The target is a response regulator transcription factor from Peptoniphilaceae.

Target sequence: MNRILIVEDELDLANIIKDYLEKELYEVEICSQGDEAIEIFDKFKPSLVILDLMLPGMNGYEICQNIRIKSTIPILILSAKIDEFDKVKGLDLGADDYITKPFRPRELLARVNAQLRRSQVFNKENLEIIEIENIRIYTKEYKVEKDGRDLDLSRNEFELLIFLSKNPRQ

Starting minibinder sequence: MTEEERERAKAEMLELLKEAEEEGADPRDPEYLERQVIRKYFPGIKDRDEKIEAYEILYEVLMDFIDEMNRR

Structure prediction before any mutation:
Amino acid sequence: MNRILIVEDELDLANIIKDYLEKELYEVEICSQGDEAIEIFDKFKPSLVILDLMLPGMNGYEICQNIRIKSTIPILILSAKIDEFDKVKGLDLGADDYITKPFRPRELLARVNAQLRRSQVFNKENLEIIEIENIRIYTKEYKVEKDGRDLDLSRNEFELLIFLSKNPRQ
Amino acid sequence: MTEEERERAKAEMLELLKEAEEEGADPRDPEYLERQVIRKYFPGIKDRDEKIEAYEILYEVLMDFIDEMNRR
């Protein structure tokens, strides 16, 4: 189950967002204090962060930077001001997407879903490596390991394996 | 929610927005306007699905209200 951290000081809004996400079966945690965000991030280990830039305590830009130092998970910026988005981009803080407030709830959910799908495809090991159980597929090297041992596959067998690994149990 | 209930919610939210505009230090701030309605209208909603639907209604009302303010 994907875990989503909401960093938002307006609890009523944060709970509305949480209600939307939990209806889609996400596990959700809310952080309403900027200076607690990194500690909660480390404990909760979210798959995506929804981050409001205007928080009491720690600046939202700093939170974005601190997360990006240690993680590549999607960060979705939530802000009322367009110039805040430009500043994030200009500082190259590594945010993945943004939503303006007030927001259309279905748009927020769609962006969360899109970012999580993209992240799962492009995790740090799967851009060139596909792992299924005890099998590791090195897609660019045309190499397969099972329990750490190389398998000798023909090219046709390898290509079939890659095709099947992208559509498991469908 | 019936169409009648939806129209009643819209009217109540619009009234709250007008009050917030008159009382706000920065009445054109969409975040401030949204917060005032959420604080006054949403505490009475205990059902999750009703709360979600109410927020969808608020989005529609608030965007129309902001558009109207910008044309003044």

All structures and binding effects described here are predicted by computation, and none has been measured.

## Mutant 1

Q: How does the starting binder respond to p.Glu31Met and p.Glu34Trp in helix 2, with p.Lys51Tyr in helix 3?

A: With a large predicted loss of affinity, and no reliable bound structure. Originally, Glu31 and Lys51 form salt bridges with target Lys101 and Asp19, while Glu34 touches target Pro102. Neutral replacements cannot form those bridges, a plausible cause.

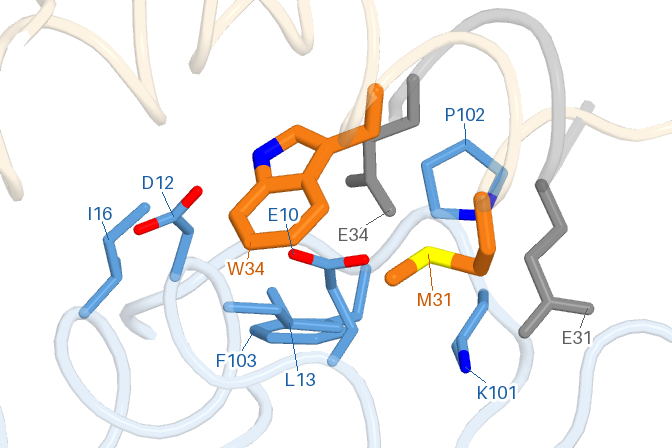
Changes p.Glu31Met and p.Glu34Trp, overlaid on the earlier pose near target Lys101 and Pro102, with old side chains gray, new ones orange and target residues blue. The close-ups each come from a single predicted structure, whose polar contacts are dashed; a bond that most other predictions lack is treated as absent in the text.

## Mutant 2

Q: What do p.Arg48Lys, p.Asp49Trp and p.Tyr55Val do in helix 3?

A: They are expected to reduce affinity sharply, leaving the binder's placement uncertain. In the template, the best design so far, Arg48 touches target Asp19 and Asp49 pairs with target Lys23. Tyr55 lies against target Leu13, Ile16, Phe103 and Pro105, a hydrophobic patch that valine is probably too small to cover.

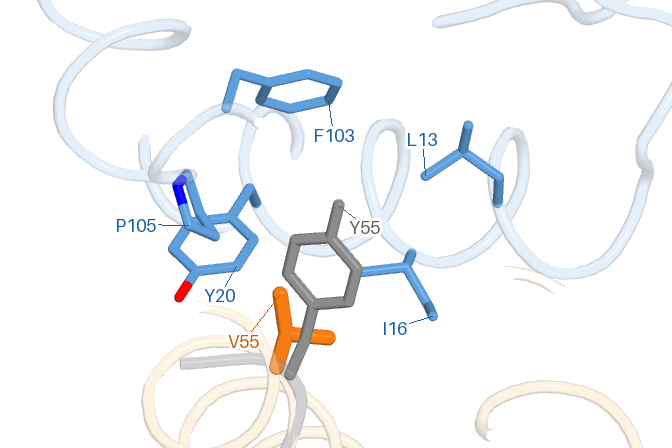
Change p.Tyr55Val among target Leu13, Ile16, Phe103 and Pro105.

## Mutant 3

Q: What follows from p.Glu31Asn, p.Glu34Arg and p.Ile52Ala?

A: A large predicted loss, without a dependable pose. Asparagine lacks Glu31's charge, and arginine adds a positive one near target Lys101. Alanine also removes most of the side chain that Ile52 rests against target Asp19, Tyr20 and Lys23.

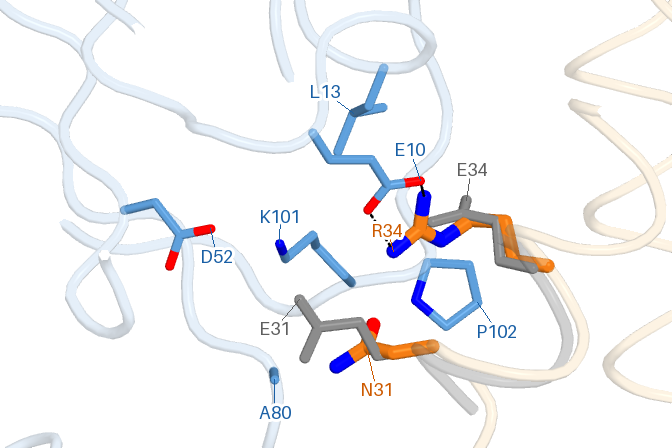
Changes p.Glu34Arg and p.Glu31Asn near target Ala80, Lys101 and Pro102.

## Mutant 4

Q: How does the binder fare with p.Arg35Lys in helix 2, plus p.Lys51Arg and p.Ile52Met?

A: Affinity shows a predicted gain, and this becomes the template. Arg51 preserves the bridge to target Asp19, Met52 keeps isoleucine's contacts, and Lys35 lets go of target Glu10. Binder Tyr55 leaves target Leu13 but gains a hydrogen bond to the backbone of target Phe103. A subtly better fit may be responsible, though no single change can be credited.

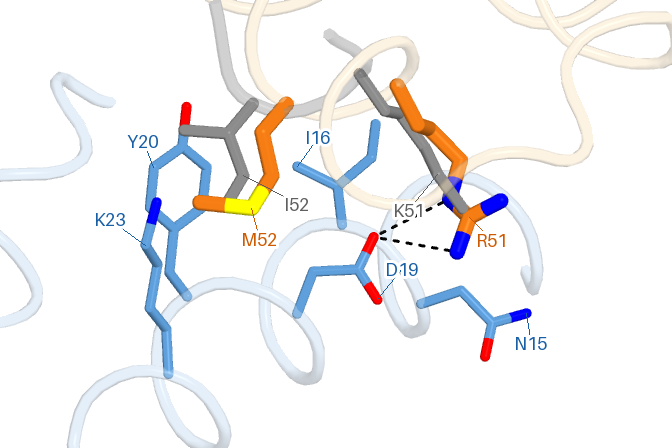
Changes p.Ile52Met and p.Lys51Arg beside target Ile16, Asp19, Tyr20 and Lys23.

## Mutant 5

Q: What is the effect of p.Asp49Ser with p.Tyr55Glu?

A: The predicted loss is large, and no clear binding mode emerges. Asp49 only grazes target Lys23 in this template, so position 55 is the likelier cause: glutamate brings a charge to the hydrophobic surface that tyrosine's ring covers.

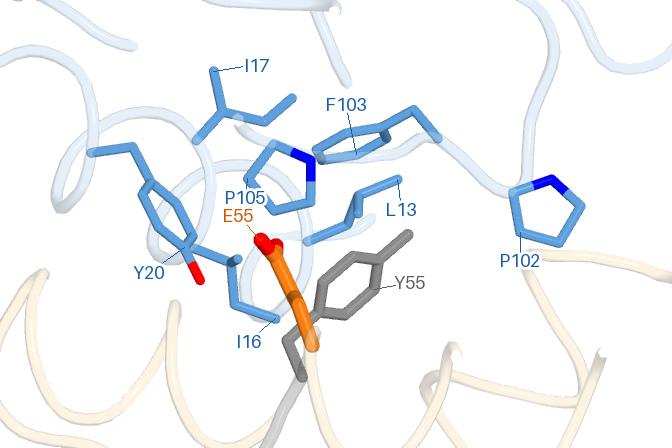
Change p.Tyr55Glu, overlaid on the earlier pose near target Ile16, Phe103 and Pro105.

## Mutant 6

Q: Where do p.Pro30Phe and p.Phe42Glu, both in helix 2, lead?

A: To a large predicted loss and an unresolved pose. Pro30 sits against target Pro102, where phenylalanine may be too bulky. Phe42 covers target Ile16, a nonpolar partner poorly suited to glutamate.

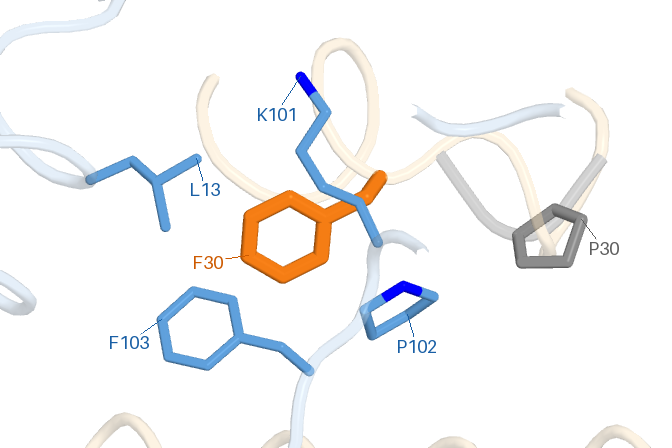
Change p.Pro30Phe, overlaid on the earlier pose near target Lys101 and Pro102.

## Mutant 7

Q: What happens with p.Glu31Gly, p.Arg51Val and p.Glu56Asn?

A: Affinity is expected to be greatly reduced, and the complex cannot be modelled reliably. The charges that pair with target Lys101 and Asp19 both go, and glycine may loosen helix 2. Asparagine may also be too short for Glu56's hydrogen bond to target Tyr20.

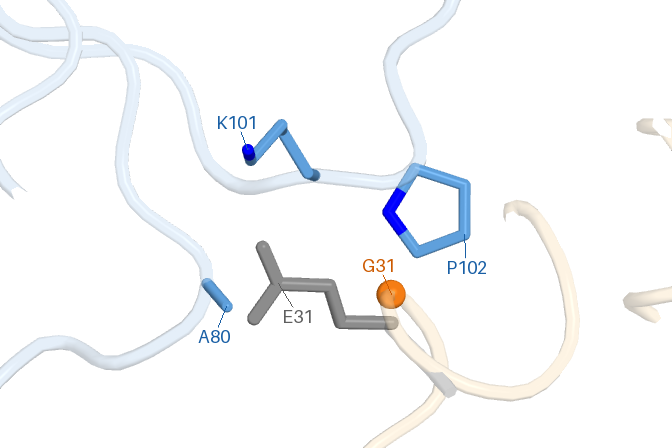
Change p.Glu31Gly, overlaid on the earlier pose near target Ala80, Lys101 and Pro102.

## Mutant 8

Q: How does helix 3 take p.Asp49Ala, p.Arg51Glu and p.Leu62Trp?

A: A large loss is predicted, with no settled pose. Charge reversal at 51 would turn attraction to target Asp19 into repulsion. Tryptophan may crowd target Pro102, which Leu62 touches, while Asp49 has little contact to lose.

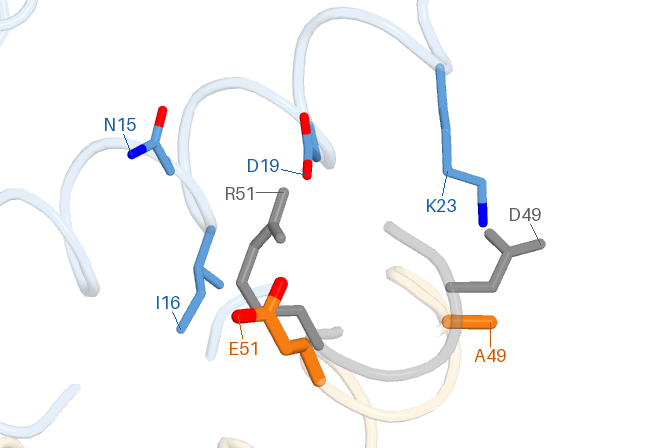
Changes p.Arg51Glu and p.Asp49Ala near target Asp19 and Lys23.

## Mutant 9

Q: What comes of replacing two binder glutamates, through p.Glu31Met and p.Glu56Ala?

A: The pair is expected to reduce affinity greatly, and the binder's position becomes doubtful. Methionine cannot form the salt bridge to target Lys101, nor alanine the hydrogen bond to target Tyr20. At least one of these polar links seems important.

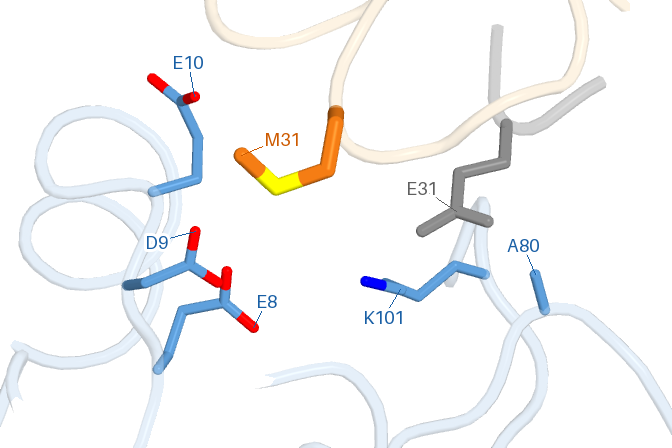
Change p.Glu31Met, overlaid on the earlier pose near target Ala80 and Lys101.

## Mutant 10

Q: What do p.Glu34His and p.Tyr55Phe bring?

A: A predicted loss. His34 still touches target Pro102, although binder Met63 no longer does. Phe55 keeps the hydrophobic contacts and adds target Leu13, and binder Glu56 reaches target Pro105. Without a hydroxyl, however, Phe55 cannot hydrogen-bond to the backbone of target Phe103, which may outweigh the extra packing.

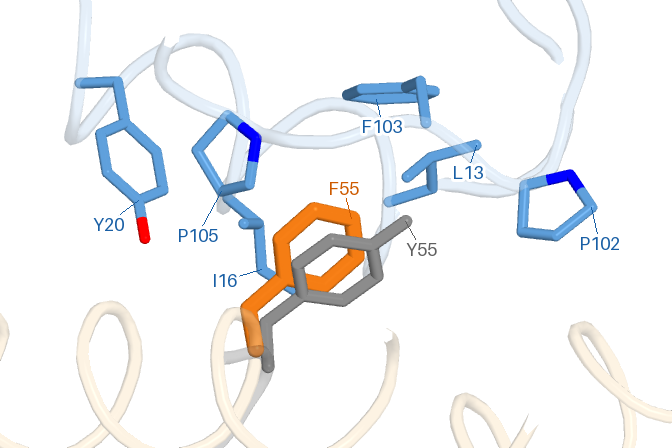
Change p.Tyr55Phe among target Leu13, Ile16, Phe103 and Pro105.

## Mutant 11

Q: What results from p.Glu34Met and p.Ile38Met in helix 2, with p.Asp67Glu in helix 3?

A: The combination is expected to enhance affinity and becomes the template. Met34 reaches target Leu13 as well as Pro102, suggesting that a flexible nonpolar chain suits this spot. Met38 stays against target Asp12, and position 67 makes no lasting target contact either way. Binder Glu56 also settles against target Tyr20.

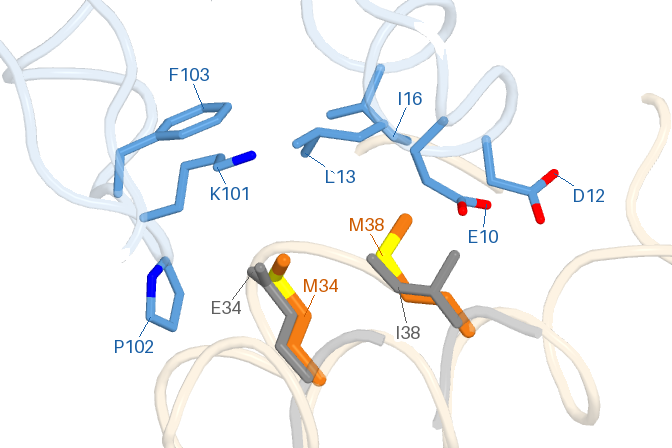
Changes p.Ile38Met and p.Glu34Met near target Asp12, Leu13 and Pro102.

## Mutant 12

Q: How do p.Glu31Lys, p.Arg51Leu and p.Tyr59Trp affect the binder?

A: They give a large predicted loss and no trustworthy pose. Lys31 would face the like charge of target Lys101, and Leu51 cannot pair with target Asp19. Tryptophan may also fit poorly where Tyr59 lies along target Pro102, Phe103 and Arg104.

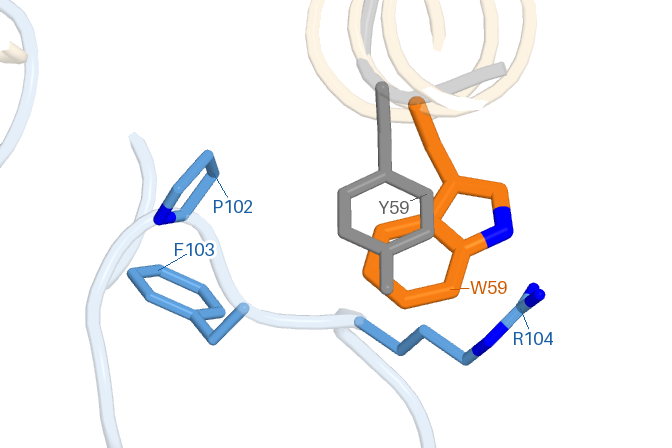
Change p.Tyr59Trp, overlaid on the earlier pose beside target Pro102, Phe103 and Arg104.

## Mutant 13

Q: What about p.Lys10Arg in helix 1, with p.Met52Phe and p.Asn70Lys in helix 3?

A: The predicted loss is large. Binder positions 10 and 70 have no stable target contact before or after, which points toward 52. Phe52 still touches target Asp19 and Tyr20 but loses Lys23 and the backbone hydrogen bond with Tyr20. Binder Tyr55 and Glu56 lose packing against target Phe103 and Tyr20, respectively, so the rigid ring may unseat helix 3.

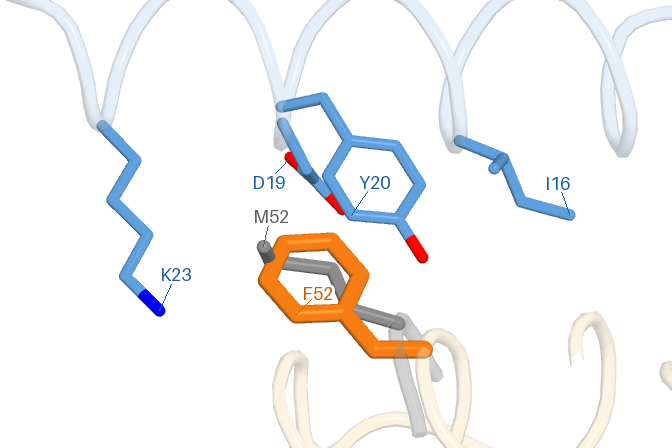
Change p.Met52Phe beside target Asp19, Tyr20 and Lys23.

## Mutant 14

Q: How does helix 2 respond to p.Arg39Trp and p.Phe42His?

A: These changes are expected to reduce affinity. Arg39's salt bridge to target Glu10 gives way to a tryptophan that only brushes Glu10 and Asp12. The more polar His42 loses phenylalanine's contact with target Ile16. Either could explain the decline.

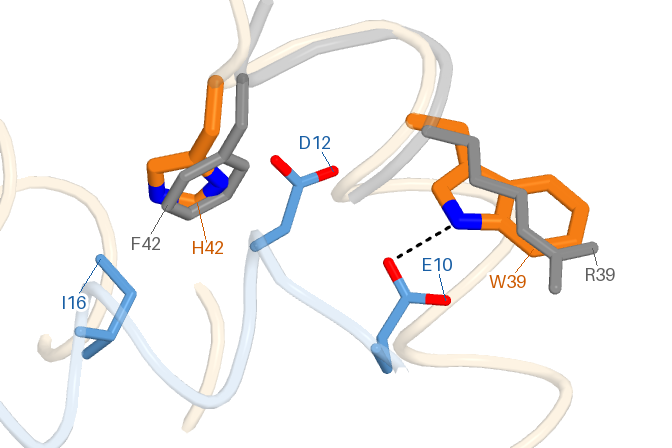
Changes p.Arg39Trp and p.Phe42His near target Glu10, Asp12 and Ile16.

## Mutant 15

Q: What if p.Phe42His is paired with p.Arg51Ala?

A: A large predicted loss follows, with the binding mode undetermined. Alanine cannot bridge to target Asp19. Since mutant 14 retains a pose with His42, losing that bridge probably matters, perhaps compounded by weaker cover of target Ile16.

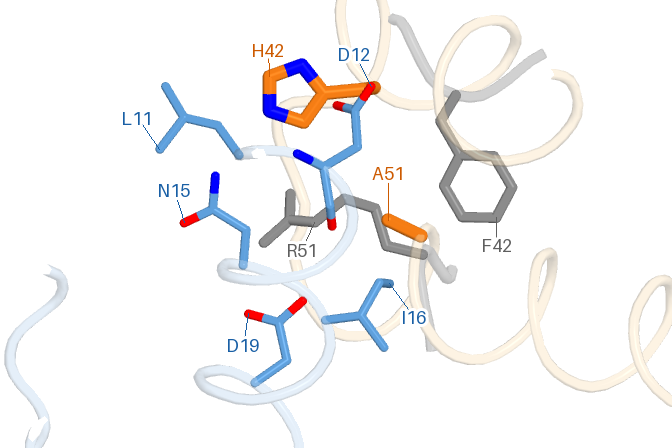
Changes p.Phe42His and p.Arg51Ala, overlaid on the earlier pose near target Ile16 and Asp19.

## Mutant 16

Q: What do p.Pro30Ala and p.Glu31Asp do at the start of helix 2?

A: They yield a predicted gain and are carried into the template. Ala30 keeps the contact with target Pro102. Asp31 retains the bridge to target Lys101, touches Ala80 and, unlike Glu31, is not close to the target's negative Asp52. The shorter acid may thus keep the attraction with less repulsion. Binder Tyr59 also gains a hydrogen bond to target Arg104.

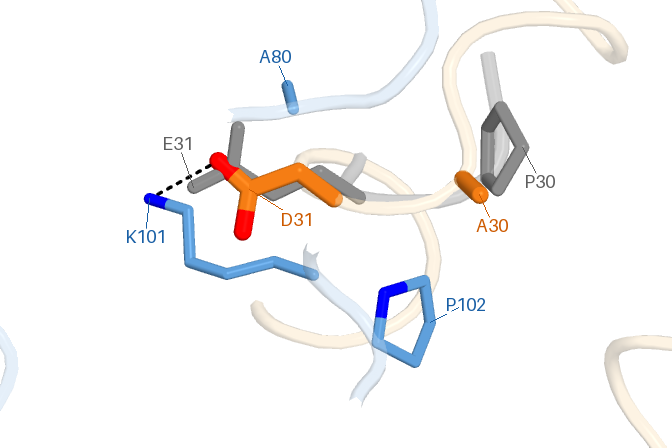
Changes p.Glu31Asp and p.Pro30Ala beside target Ala80, Lys101 and Pro102.

## Mutant 17

Q: What is the outcome of p.Asp29Trp, in the loop before helix 2, with p.Met34Tyr and p.Glu56Trp?

A: Affinity is expected to be sharply reduced, and no credible pose remains. Asp29 has no regular target partner. Large rings may not fit where Met34 meets target Leu13 and Pro102, or where Glu56 hydrogen-bonds to target Tyr20.

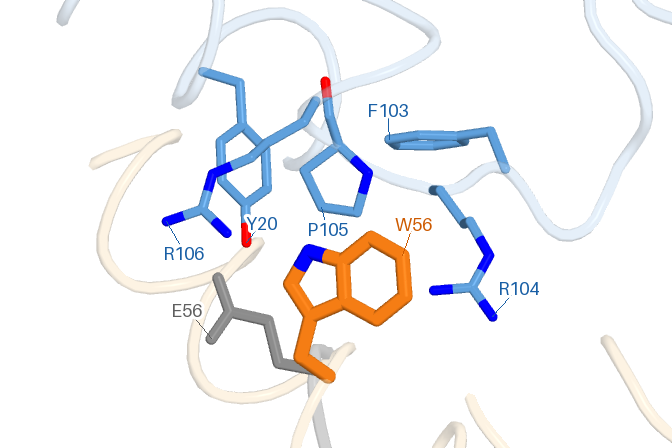
Change p.Glu56Trp, overlaid on the earlier pose near target Tyr20 and Pro105.

## Mutant 18

Q: How does the binder fare with p.Asp29Ser and p.Met34Glu?

A: It shows a large predicted loss. Glu34 keeps target Pro102 but gives up Leu13, which binder Tyr55 now touches while losing its hydrogen bond to target Phe103. Binder Asp31 and Arg48 lose packing against target Lys101 and Lys23, respectively. Losing methionine's nonpolar contact is a likely cause, though Ser29, still without a target partner, could act indirectly.

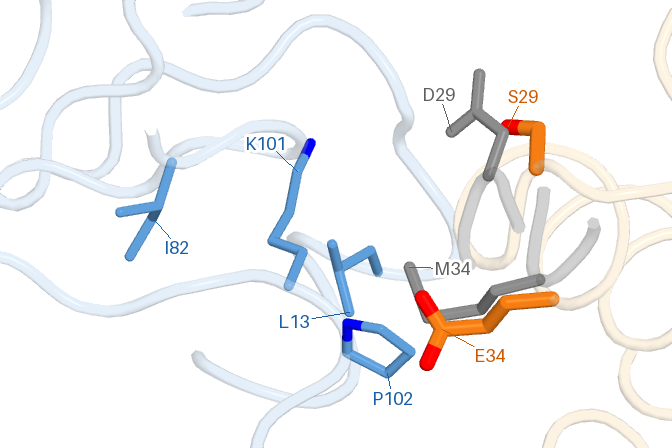
Changes p.Met34Glu and p.Asp29Ser, with target Leu13, Lys101 and Pro102.

## What the target wants

The best design is mutant 16, which includes the changes from mutants 4 and 11. It has a confidently modelled interface and a large predicted gain over the start.

Final sequence: MTEEERERAKAEMLELLKEAEEEGADPRDADYLMKQVMRKYFPGIKDRDERMEAYEILYEVLMDFIEEMNRR

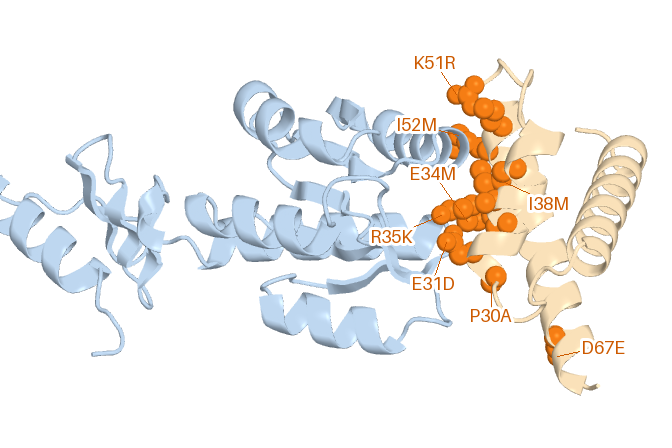
The final complex, with the target pale blue, the binder pale orange and side chains differing from the start as orange spheres.

Every mutant combines changes, so preferences at single positions are inferences. The predictions favor a hydrophobic center on binder helices 2 and 3. Tyr55 covers target Ile16, Phe103 and Pro105 and adds a hydrogen bond, while Tyr59 lies along target Pro102 to Arg104. Flexible methionines suit position 34, by target Leu13 and Pro102, and position 52, by target Tyr20 and Lys23. Phe42 covers target Ile16.

Around that center, the predictions favor complementary polar groups: an acid at 31, preferably aspartate, for target Lys101; basic side chains at 51 and 39 for target Asp19 and Glu10; and Glu56 for target Tyr20. They disfavor removing or reversing the charges at 31 and 51, replacing Tyr55, putting acids at 34 or 42, and placing bulky rings at 30, 34, 52 or 56.